The starting design is an antibody Fv modelled against a GemA/Gp16 family phage protein from Helicobacter. All structures and changes in binding described here are computed predictions, not measurements. Residues are numbered sequentially along each chain.

Target: MTPKQQALKAHLIKVIHTLRGQCGLGDEEVYRGVLQNAYGVRSSKDMELGDLIDFAKKLGYVPPKKDKEKAIFKNATQKQLDTIVGLWEQVARDKSPLALRNFCDKIIKKRPLYLSSLGVKEAQKVILALLEMKKRASVD

Starting design: VH: QVQLVQSGAEVKKPGSSVKVSCKASGGFSNDYLIHWVRQAPGQGLEWIGRIIPEFGSTNYNQKFKGRATITADKSTSTAYMELSSLRSEDTAVYYCARNLVFTILGFEYWGQGTLVTVSS VL: QIQLTQSPSSLSASVGDRVTITCSASSSINYVYWYQQKPGKAPKAWIYYTNRLASGVPSRFSGSGSGTDYTLTISSLQPEDFATYYCQQHSGYPFTFGGGTKVEIK

Predicted starting complex, target first:
């Protein structure tokens, strides 16, 4: 592993520890169970660099890019997130957390651990889909 | 509903290669891992390796490193496993299976299996 | 690599019997996964995270264990439980399986 790769790995471990709490992985045994299920390790220190990059991105890490694409991605607003939760509670037959994640996957091809990891445009697509479900349920 | 649909059975000669496909009928999401597992006739399950289709990151059982190549095409939601330098001992049913990054559920869904027969 | 040894390799039992299958790891693992496989079919997720039943698995199945020793128990064997059961570990790559336990109904 090159010095550059070692520095990146160290950085990503710090990023993961910063982000894991706000992504529901604050509990140590939950965090370790997720790492074991997916990556076969109990600590981010034991992850291969490619897996660290993947995991950090899934927790919402946005790597610094050469200039062009930083301004495109913005997180969903709190109003959008509240709207999604409210609509989901109105229209969902199965209110389990996995069901909401599966619904998101159907609409935007992502199963976010938290809705706060959605972008503004992704959240808009989810809201529109939920509003359509609500309209169909009202007509029935 | 998630379904993993694999390519059809193949008959191969020793020394050749085989490439098995696995399509996720509902599409890939960013948190999929696709694993490959084989089962020789009358034998147990053997883990070959896995890919994270979103990133392309792979991990291989050392037994197959150098012979197995696992890839994925996100645009078609299809994973592939290629095994080269085939021998009669490679005769097996090859399965793809899925787990998710942010769960503890293990291999939740399996493809139907692809029989690969290696004979001269 | 972590080796998993299942015991017994096969068993015959009567409907209503209590059946216990063991899975022993070559080094300490934290969780085990169990799969059921019927002839000609793909494996099915059966028990995950040592002791949690997959969707649709009857409550007569249970899992337990820690460290190196894990069990799958069927409290009252039914004809539909005829299958081979495999344990699997996720504590380190490669994600190895046990050799399987074939359960036959007398």
């Amino acid at each position: 592993m090159t010095p550059k790769q070692q520095a990146l790995k160290a950085h990503l471990i710090k990023v993961i520890h910063t982000l894991r709490g706000q992504c529901g992985l604050g509990d140590e045994e939950v965090y370790r169970g997720v790492l074991q299920n997916a990556y076969g390790v109990r600590s981010s220190k034991d992850m291969e660099l490619g897996d660290l990059i993947d995991f950090a991105k899934k927790l919402g890490y946005v790597p610094p890019k050469k200039d062009k694409e930083k301004a495109i991605f913005k997180n969903a607003t709190q109003k959008q997130l509240d709207t999604i939760v409210g609509l989901w509670e109105q229209v969902a037959r199965d209110k389990s957390p996995l069901a909401l994640r599966n619904f998101c996957d159907k609409i935007i091809k992502k199963r976010p651990l938290y809705l706060s990891s959605l972008g503004v445009k992704e959240a808009q697509k989810v809201i529109l889909a939920l509003l359509e479900m609500k309209k169909r349920a009202s007509v029935d | 509903q998630v379904q993993l649909v694999q390519s059809g059975a193949e008959v191969k000669k020793p020394g050749s290669s085989v490439k098995v496909s696995c399509k996720a009928s509902g599409g890939f999401s960013n948190d999929y891992l696709i694993h490959w597992v084989r089962q020789a006739p009358g034998q147990g399950l053997e883990w070959i390796g896995r890919i994270i289709p979103e990133f392309g990151s792979t991990n291989y059982n050392q037994k197959f490193k150098g012979r197995a190549t696992i890839t994925a095409d996100k645009s078609t939601s299809t994973a592939y496993m290629e095994l080269s330098s085939l021998r009669s001992e490679d005769t097996a049913v090859y399965y793809c299976a899925r787990n998710l990054v942010f769960t503890i559920l293990g291999f939740e869904y399996w493809g139907q299996g692809t029989l690969v027969t290696v004979s001269s | 690599q972590i080796q998993l040894t299942q015991s017994p390799s096969s068993l015959s039992a009567s409907v209503g019997d209590r059946v216990t299958i063991t899975c022993s790891a070559s080094s300490s693992i934290n969780y085990v996964y169990w799969y059921q496989q019927k002839p000609g079919k793909a494996p099915k997720a059966w028990i995950y995270y040592t002791n949690r039943l997959a969707s649709g698995v009857p409550s007569r199945f249970s899992g337990s264990g820690s460290g190196t020793d894990y069990t799958l128990t069927i409290s009252s064997l039914q004809p539909e439980d005829f299958a081979t059961y495999y344990c699997q570990q996720h504590s380190g790559y490669p994600f190895t399986f046990g050799g399987g336990t074939k359960v036959e109904i007398k």

The Fv sits over a largely helical surface. Heavy-chain CDR-H3 surrounds target N37 with hydrogen bonds and lays V101 and F102 against a patch that includes target L25, Y39, F55, K58 and L59. In CDR-H2, heavy-chain R50 forms a salt bridge with target D51, while CDR-H1 reaches target R101 and K109 to R111. The light chain covers the stretch from target E29 to R42. This design is the first running best.

## Variant 1: light-chain F95L

With light-chain F95L, the binder is expected to bind less tightly, and the mutation is dropped. The CDR-L3 phenylalanine rests on target G40, where the absence of a side chain lets a flat ring approach the backbone. The leucine variant cannot be placed reliably, but a smaller, branched group may cover this surface less well.

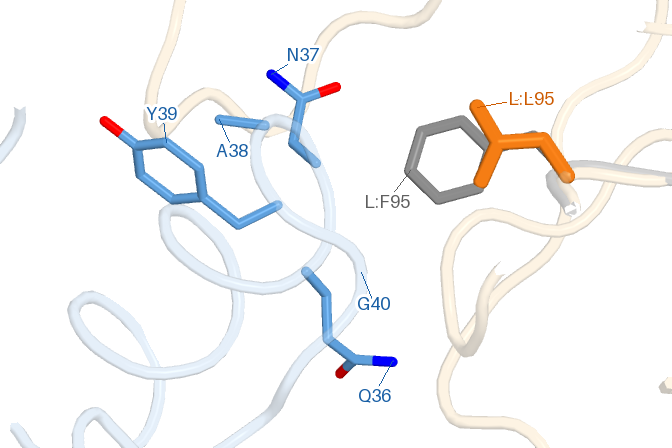
Light-chain F95L near target Q36 to G40, with the old side chain in gray, the new one in orange and target residues in blue. These views use one predicted model apiece and draw its polar contacts as dashes; some don't hold up in repeat predictions, and the text doesn't count them.

## Variant 2: heavy-chain I104H

Heavy-chain I104H is predicted to make the Fv a looser binder than the running best, so I104 stays. This CDR-H3 isoleucine lies against target G33 in a helix. The position of the histidine is uncertain, though a polar ring plausibly suits that shallow spot less than an aliphatic side chain does.

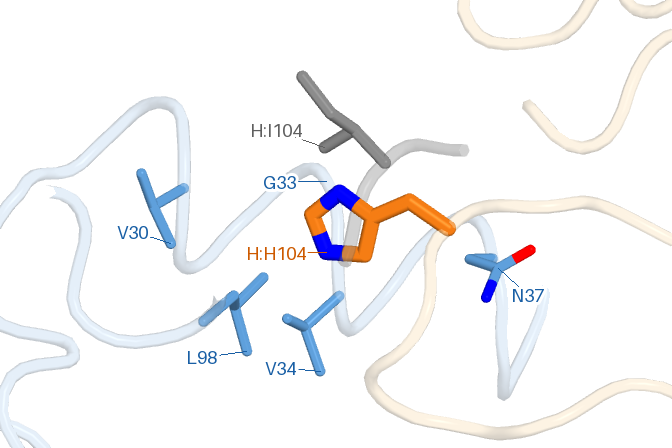
Heavy-chain I104H with target V30, G33, V34, N37 and L98.

## Variant 3: heavy-chain T103S

For heavy-chain T103S, the prediction is that binding deteriorates, and threonine is retained. In CDR-H3, T103 hydrogen-bonds to target N37 through both backbone and side chain. Serine keeps the hydroxyl but lacks the methyl group, which may help shape the loop. The variant yields no dependable structure to confirm this.

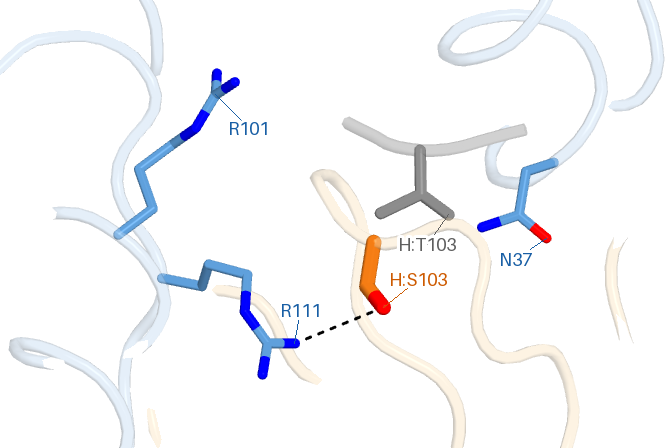
Heavy-chain T103S with target N37, R101 and R111.

## Variant 4: light-chain Y33N

With light-chain Y33N, weaker binding is expected, and the running best stands. This CDR-L1 tyrosine only grazes target N37, and the asparagine's placement is unresolved, so direct contacts do not explain the loss. The large ring may instead support the neighbouring binding loops.

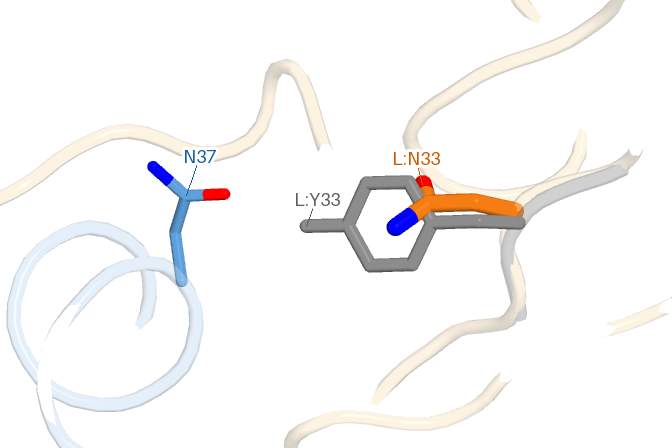
Light-chain Y33N beside target N37, laid onto the earlier design's pose.

## Variant 5: light-chain Y31H

Light-chain Y31H is predicted to make the Fv a tighter binder, and it is carried forward. The CDR-L1 tyrosine hydrogen-bonds to target E29 and leans on Q36, whereas histidine only brushes target E29, Q36 and R42. Nearby, light-chain Y49 takes up a hydrogen bond to target E29, and light-chain H90 replaces light-chain N30 in packing against target Q36. Light-chain Y93 loses its bond to the target A38 backbone. Since histidine itself contributes little contact, the benefit may come from a smaller ring letting its neighbours settle.

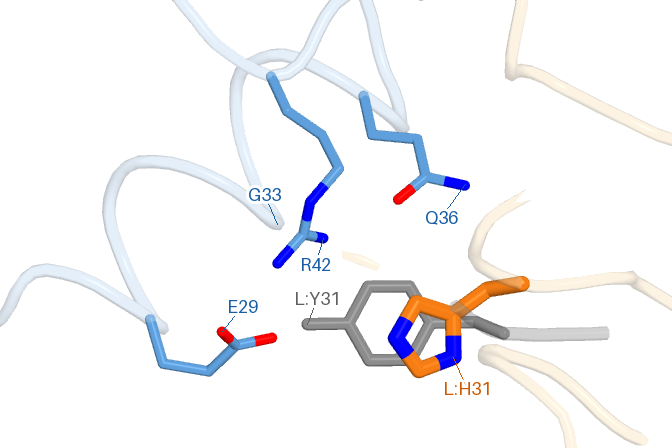
Light-chain Y31H with target E29, G33, Q36 and R42.

## Variant 6: heavy-chain I52V

For heavy-chain I52V, predicted binding holds steady, and the running best keeps isoleucine. Both side chains sit against target D54 from CDR-H2, which suggests that the extra carbon matters little. Light-chain Y93 regains its bond to the target A38 backbone, while heavy-chain N59 and N99 lose hydrogen bonds to target E48 and the N37 backbone, respectively.

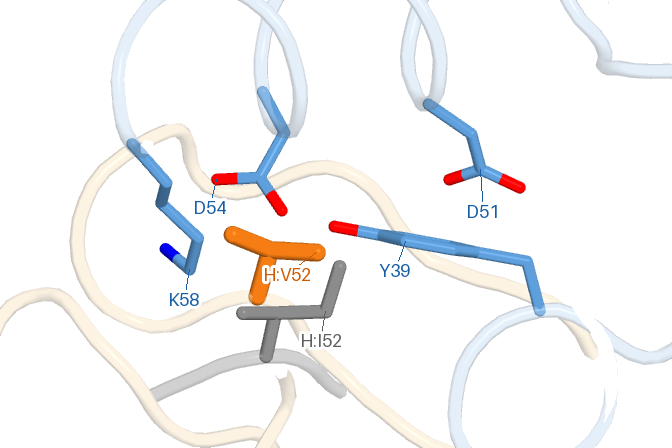
Heavy-chain I52V with target Y39, D51, D54 and K58.

## Variant 7: heavy-chain L100M

With heavy-chain L100M, the binder is expected to hold the target less tightly, so leucine remains. This CDR-H3 residue bonds to target N37 through its backbone, which methionine could also do in principle. No trustworthy pose emerges for the variant, and the contacts leave the result unexplained. Branched leucine may brace the loop better than flexible methionine.

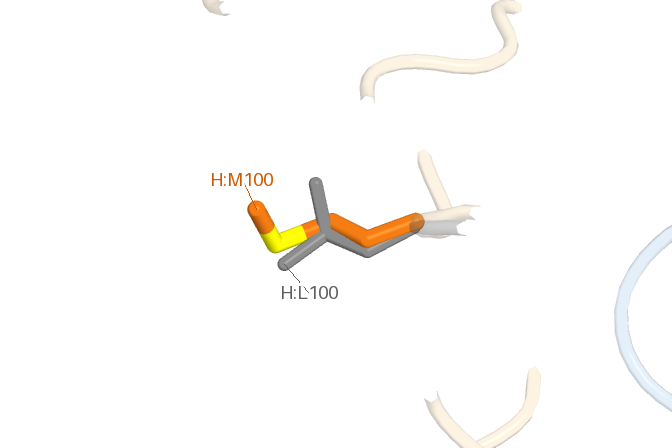
Heavy-chain L100M, with no target residue close enough to be drawn.

## Variant 8: heavy-chain F28T

Heavy-chain F28T gives a tighter predicted binder and joins light-chain Y31H in the running best. Neither residue at this CDR-H1 position keeps a stable contact with the target, so the effect is probably indirect, perhaps a shift of the loop once the bulky ring is gone. Heavy-chain D31 now lies against target K58, and light-chain Y49 and Y93 gain bonds to the backbones of target E29 and A38. In exchange, heavy-chain N30, N59 and N99 give up hydrogen bonds to target K58, E48 and the N37 backbone, respectively.

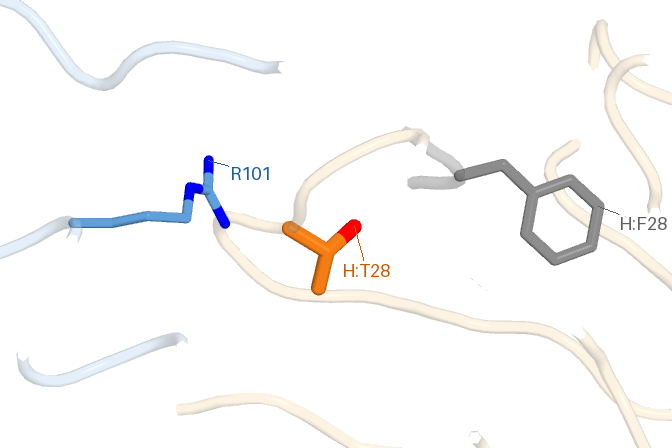
Heavy-chain F28T near target R101, with the old binder laid onto the new pose.

## Variant 9: light-chain Y33S

For light-chain Y33S, computed binding deteriorates sharply, and the mutation is set aside. The tyrosine again has only marginal contact with target N37, and the serine variant cannot be positioned with confidence. Both small polar replacements fare poorly, consistent with a structural role for the ring that its target contacts do not reveal.

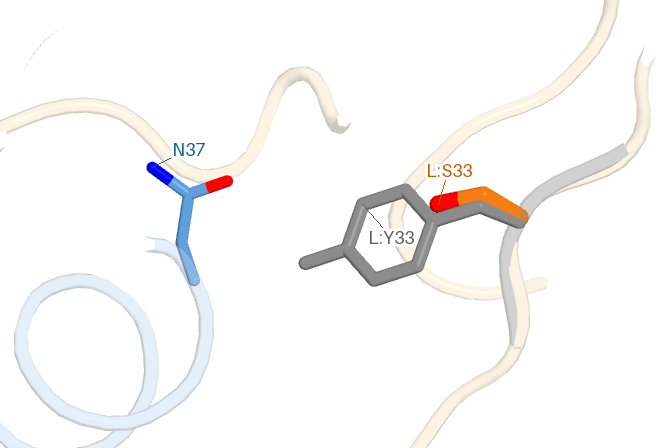
Light-chain Y33S beside target N37, laid onto the earlier design's pose.

## Variant 10: heavy-chain T103F

With heavy-chain T103F, the binder is expected to bind far less tightly, so threonine stays. In the running best, T103 bonds to target N37 through its backbone. The phenylalanine has no well-defined placement, but its ring may crowd this closely fitted region. Together with the serine result, this suggests a preference for a compact, β-branched residue.

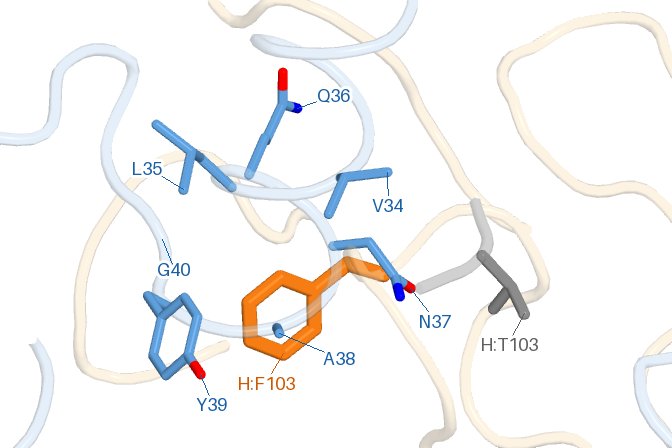
Heavy-chain T103F with target V34 to G40, laid onto the earlier design's pose.

## Variant 11: heavy-chain F55S

Heavy-chain F55S is predicted to make the Fv a tighter binder, and this variant becomes the running best. The CDR-H2 phenylalanine spreads over target G50, I53 and D54, while serine meets only D54. Light-chain F95 gains contact with target Y39, and heavy-chain V101 loses contact with target A38. A small hydroxyl-bearing residue may suit the acidic surface around target D51 and D54 better than a large hydrophobic ring, despite covering less of it.

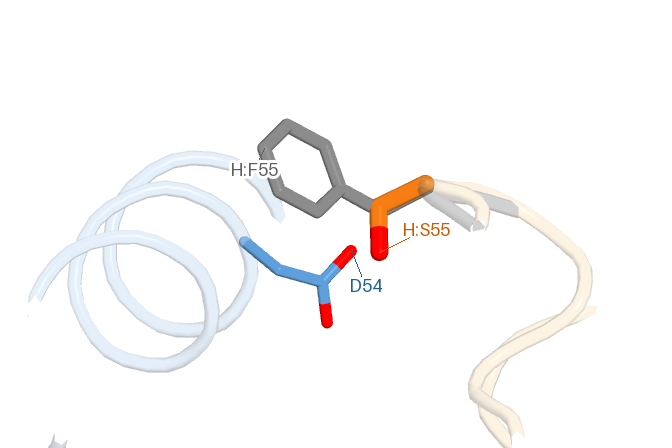
Heavy-chain F55S beside target D54, with the old binder laid onto the new pose.

## Variant 12: heavy-chain L33M

For heavy-chain L33M, modelled binding deteriorates, and leucine is kept. The CDR-H1 leucine rests on target A38, and the longer methionine also reaches target Y39. Heavy-chain V101 recovers target A38, but light-chain F95 loses target Y39, and heavy-chain S55 and S57 part from target D54 and D51. The added reach appears to come at the expense of neighbouring contacts.

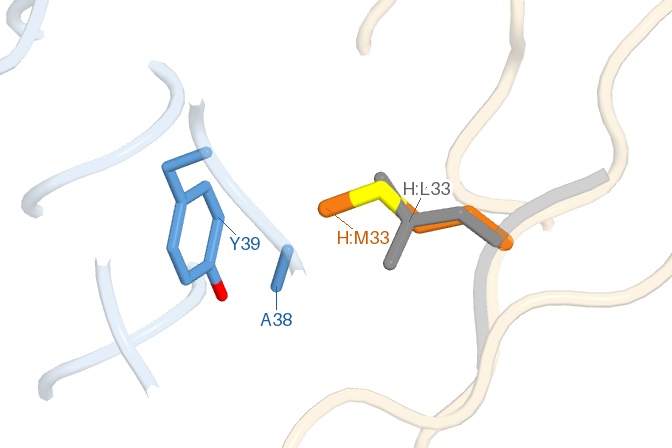
Heavy-chain L33M with target A38 and Y39.

## Variant 13: heavy-chain L33D

With heavy-chain L33D, much weaker binding is expected, and the running best is unchanged. Aspartate scarcely reaches target A38, so a nonpolar contact gives way to a charge that is probably costly to bury. As with methionine, heavy-chain V101 regains target A38, while heavy-chain S55 and light-chain F95 lose target D54 and Y39. New hydrogen bonds from heavy-chain N99 and light-chain Y33 to target N37 do not compensate.

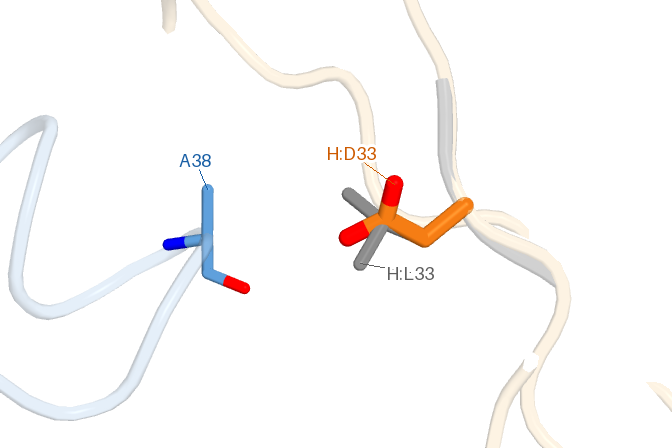
Heavy-chain L33D beside target A38, with the old binder laid onto the new pose.

## Variant 14: light-chain H90S

Light-chain H90S is predicted to make a far looser binder and is not adopted. The CDR-L3 histidine presses against target Q36 and hydrogen-bonds to the N37 backbone. Serine seems too short for either role, only skimming target Q36, N37 and G40. Light-chain N30 also loses its backbone bond to target Q36, and light-chain F95 its contact with target Y39. Gains by heavy-chain I52, N99 and V101 along target N37 to Y39 do not offset this.

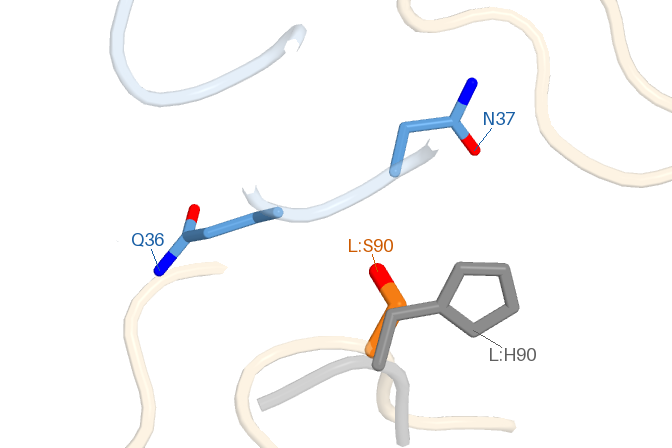
Light-chain H90S with target Q36 and N37.

## Variant 15: heavy-chain S55K

For heavy-chain S55K, predicted binding falls steeply, so serine remains. Serine sits against target D54, and lysine could in principle form a salt bridge there, but the variant has no reliable bound arrangement. Since phenylalanine also trails serine, small size may matter more here than complementary charge.

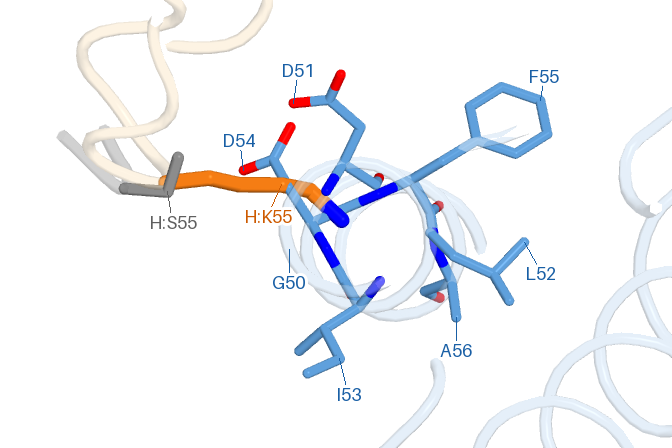
Heavy-chain S55K with target G50 to A56, laid onto the earlier design's pose.

## Variant 16: light-chain F95Y

With light-chain F95Y, the binder is expected to bind far less tightly, and phenylalanine is retained. The original ring lies against target Y39 and G40. Tyrosine keeps the G40 contact and adds hydrogen bonds to the backbones of target Q36, N37 and G40, while heavy-chain I52, N99 and V101 also gain contacts. However, light-chain H90 loses its hold on target Q36 and N37, and light-chain N30 loses its backbone bond to target Q36. The hydroxyl may displace the histidine, trading away interactions worth more than those it adds.

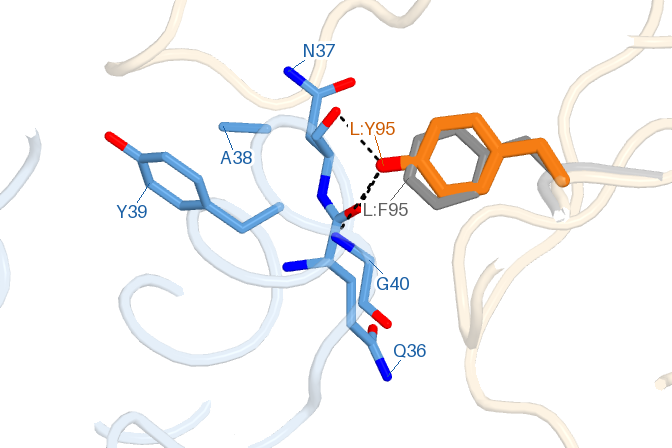
Light-chain F95Y with target Q36 to G40, with the old binder laid onto the new pose.

## The final design and the target's preferences

The overall best is variant 11, which carries light-chain Y31H, heavy-chain F28T and heavy-chain F55S. It is predicted to bind far more tightly than the starting design, and its interface is modelled with moderate confidence.

Final design: VH: QVQLVQSGAEVKKPGSSVKVSCKASGGTSNDYLIHWVRQAPGQGLEWIGRIIPESGSTNYNQKFKGRATITADKSTSTAYMELSSLRSEDTAVYYCARNLVFTILGFEYWGQGTLVTVSS VL: QIQLTQSPSSLSASVGDRVTITCSASSSINHVYWYQQKPGKAPKAWIYYTNRLASGVPSRFSGSGSGTDYTLTISSLQPEDFATYYCQQHSGYPFTFGGGTKVEIK

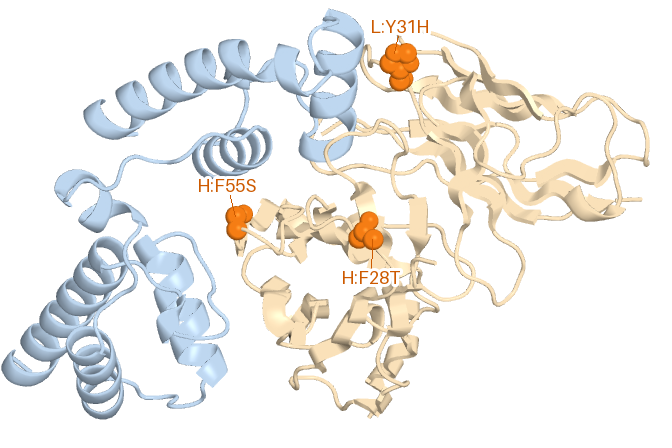
The final complex, with the target in pale blue, the binder in pale orange and side chains that differ from the start as orange spheres.

The predictions favor an interface centred on target Q36 to G40. Target N37 is held by the heavy-chain N99 side chain and the backbones of heavy-chain L100, T103 and G106, with leucine and threonine preferred over the replacements tried. Around this centre, they favor histidine at light-chain 90, phenylalanine at light-chain 95, and branched aliphatic residues at heavy-chain 33 and 104, facing target A38 and G33. Heavy-chain V101 and F102 supply hydrophobic packing, and heavy-chain R50 pairs with target D51, although no variant tests these positions.

At the edges, the predictions favor smaller residues: serine at heavy-chain 55, threonine at heavy-chain 28 and histidine at light-chain 31. Heavy-chain 52 accepts either isoleucine or valine. The changes predicted to cost most, and so to avoid, are a bulky ring at heavy-chain 103, lysine at heavy-chain 55, an acid at heavy-chain 33, serine in place of light-chain Y33 or H90, and an added hydroxyl on light-chain F95, even though it brings new hydrogen bonds.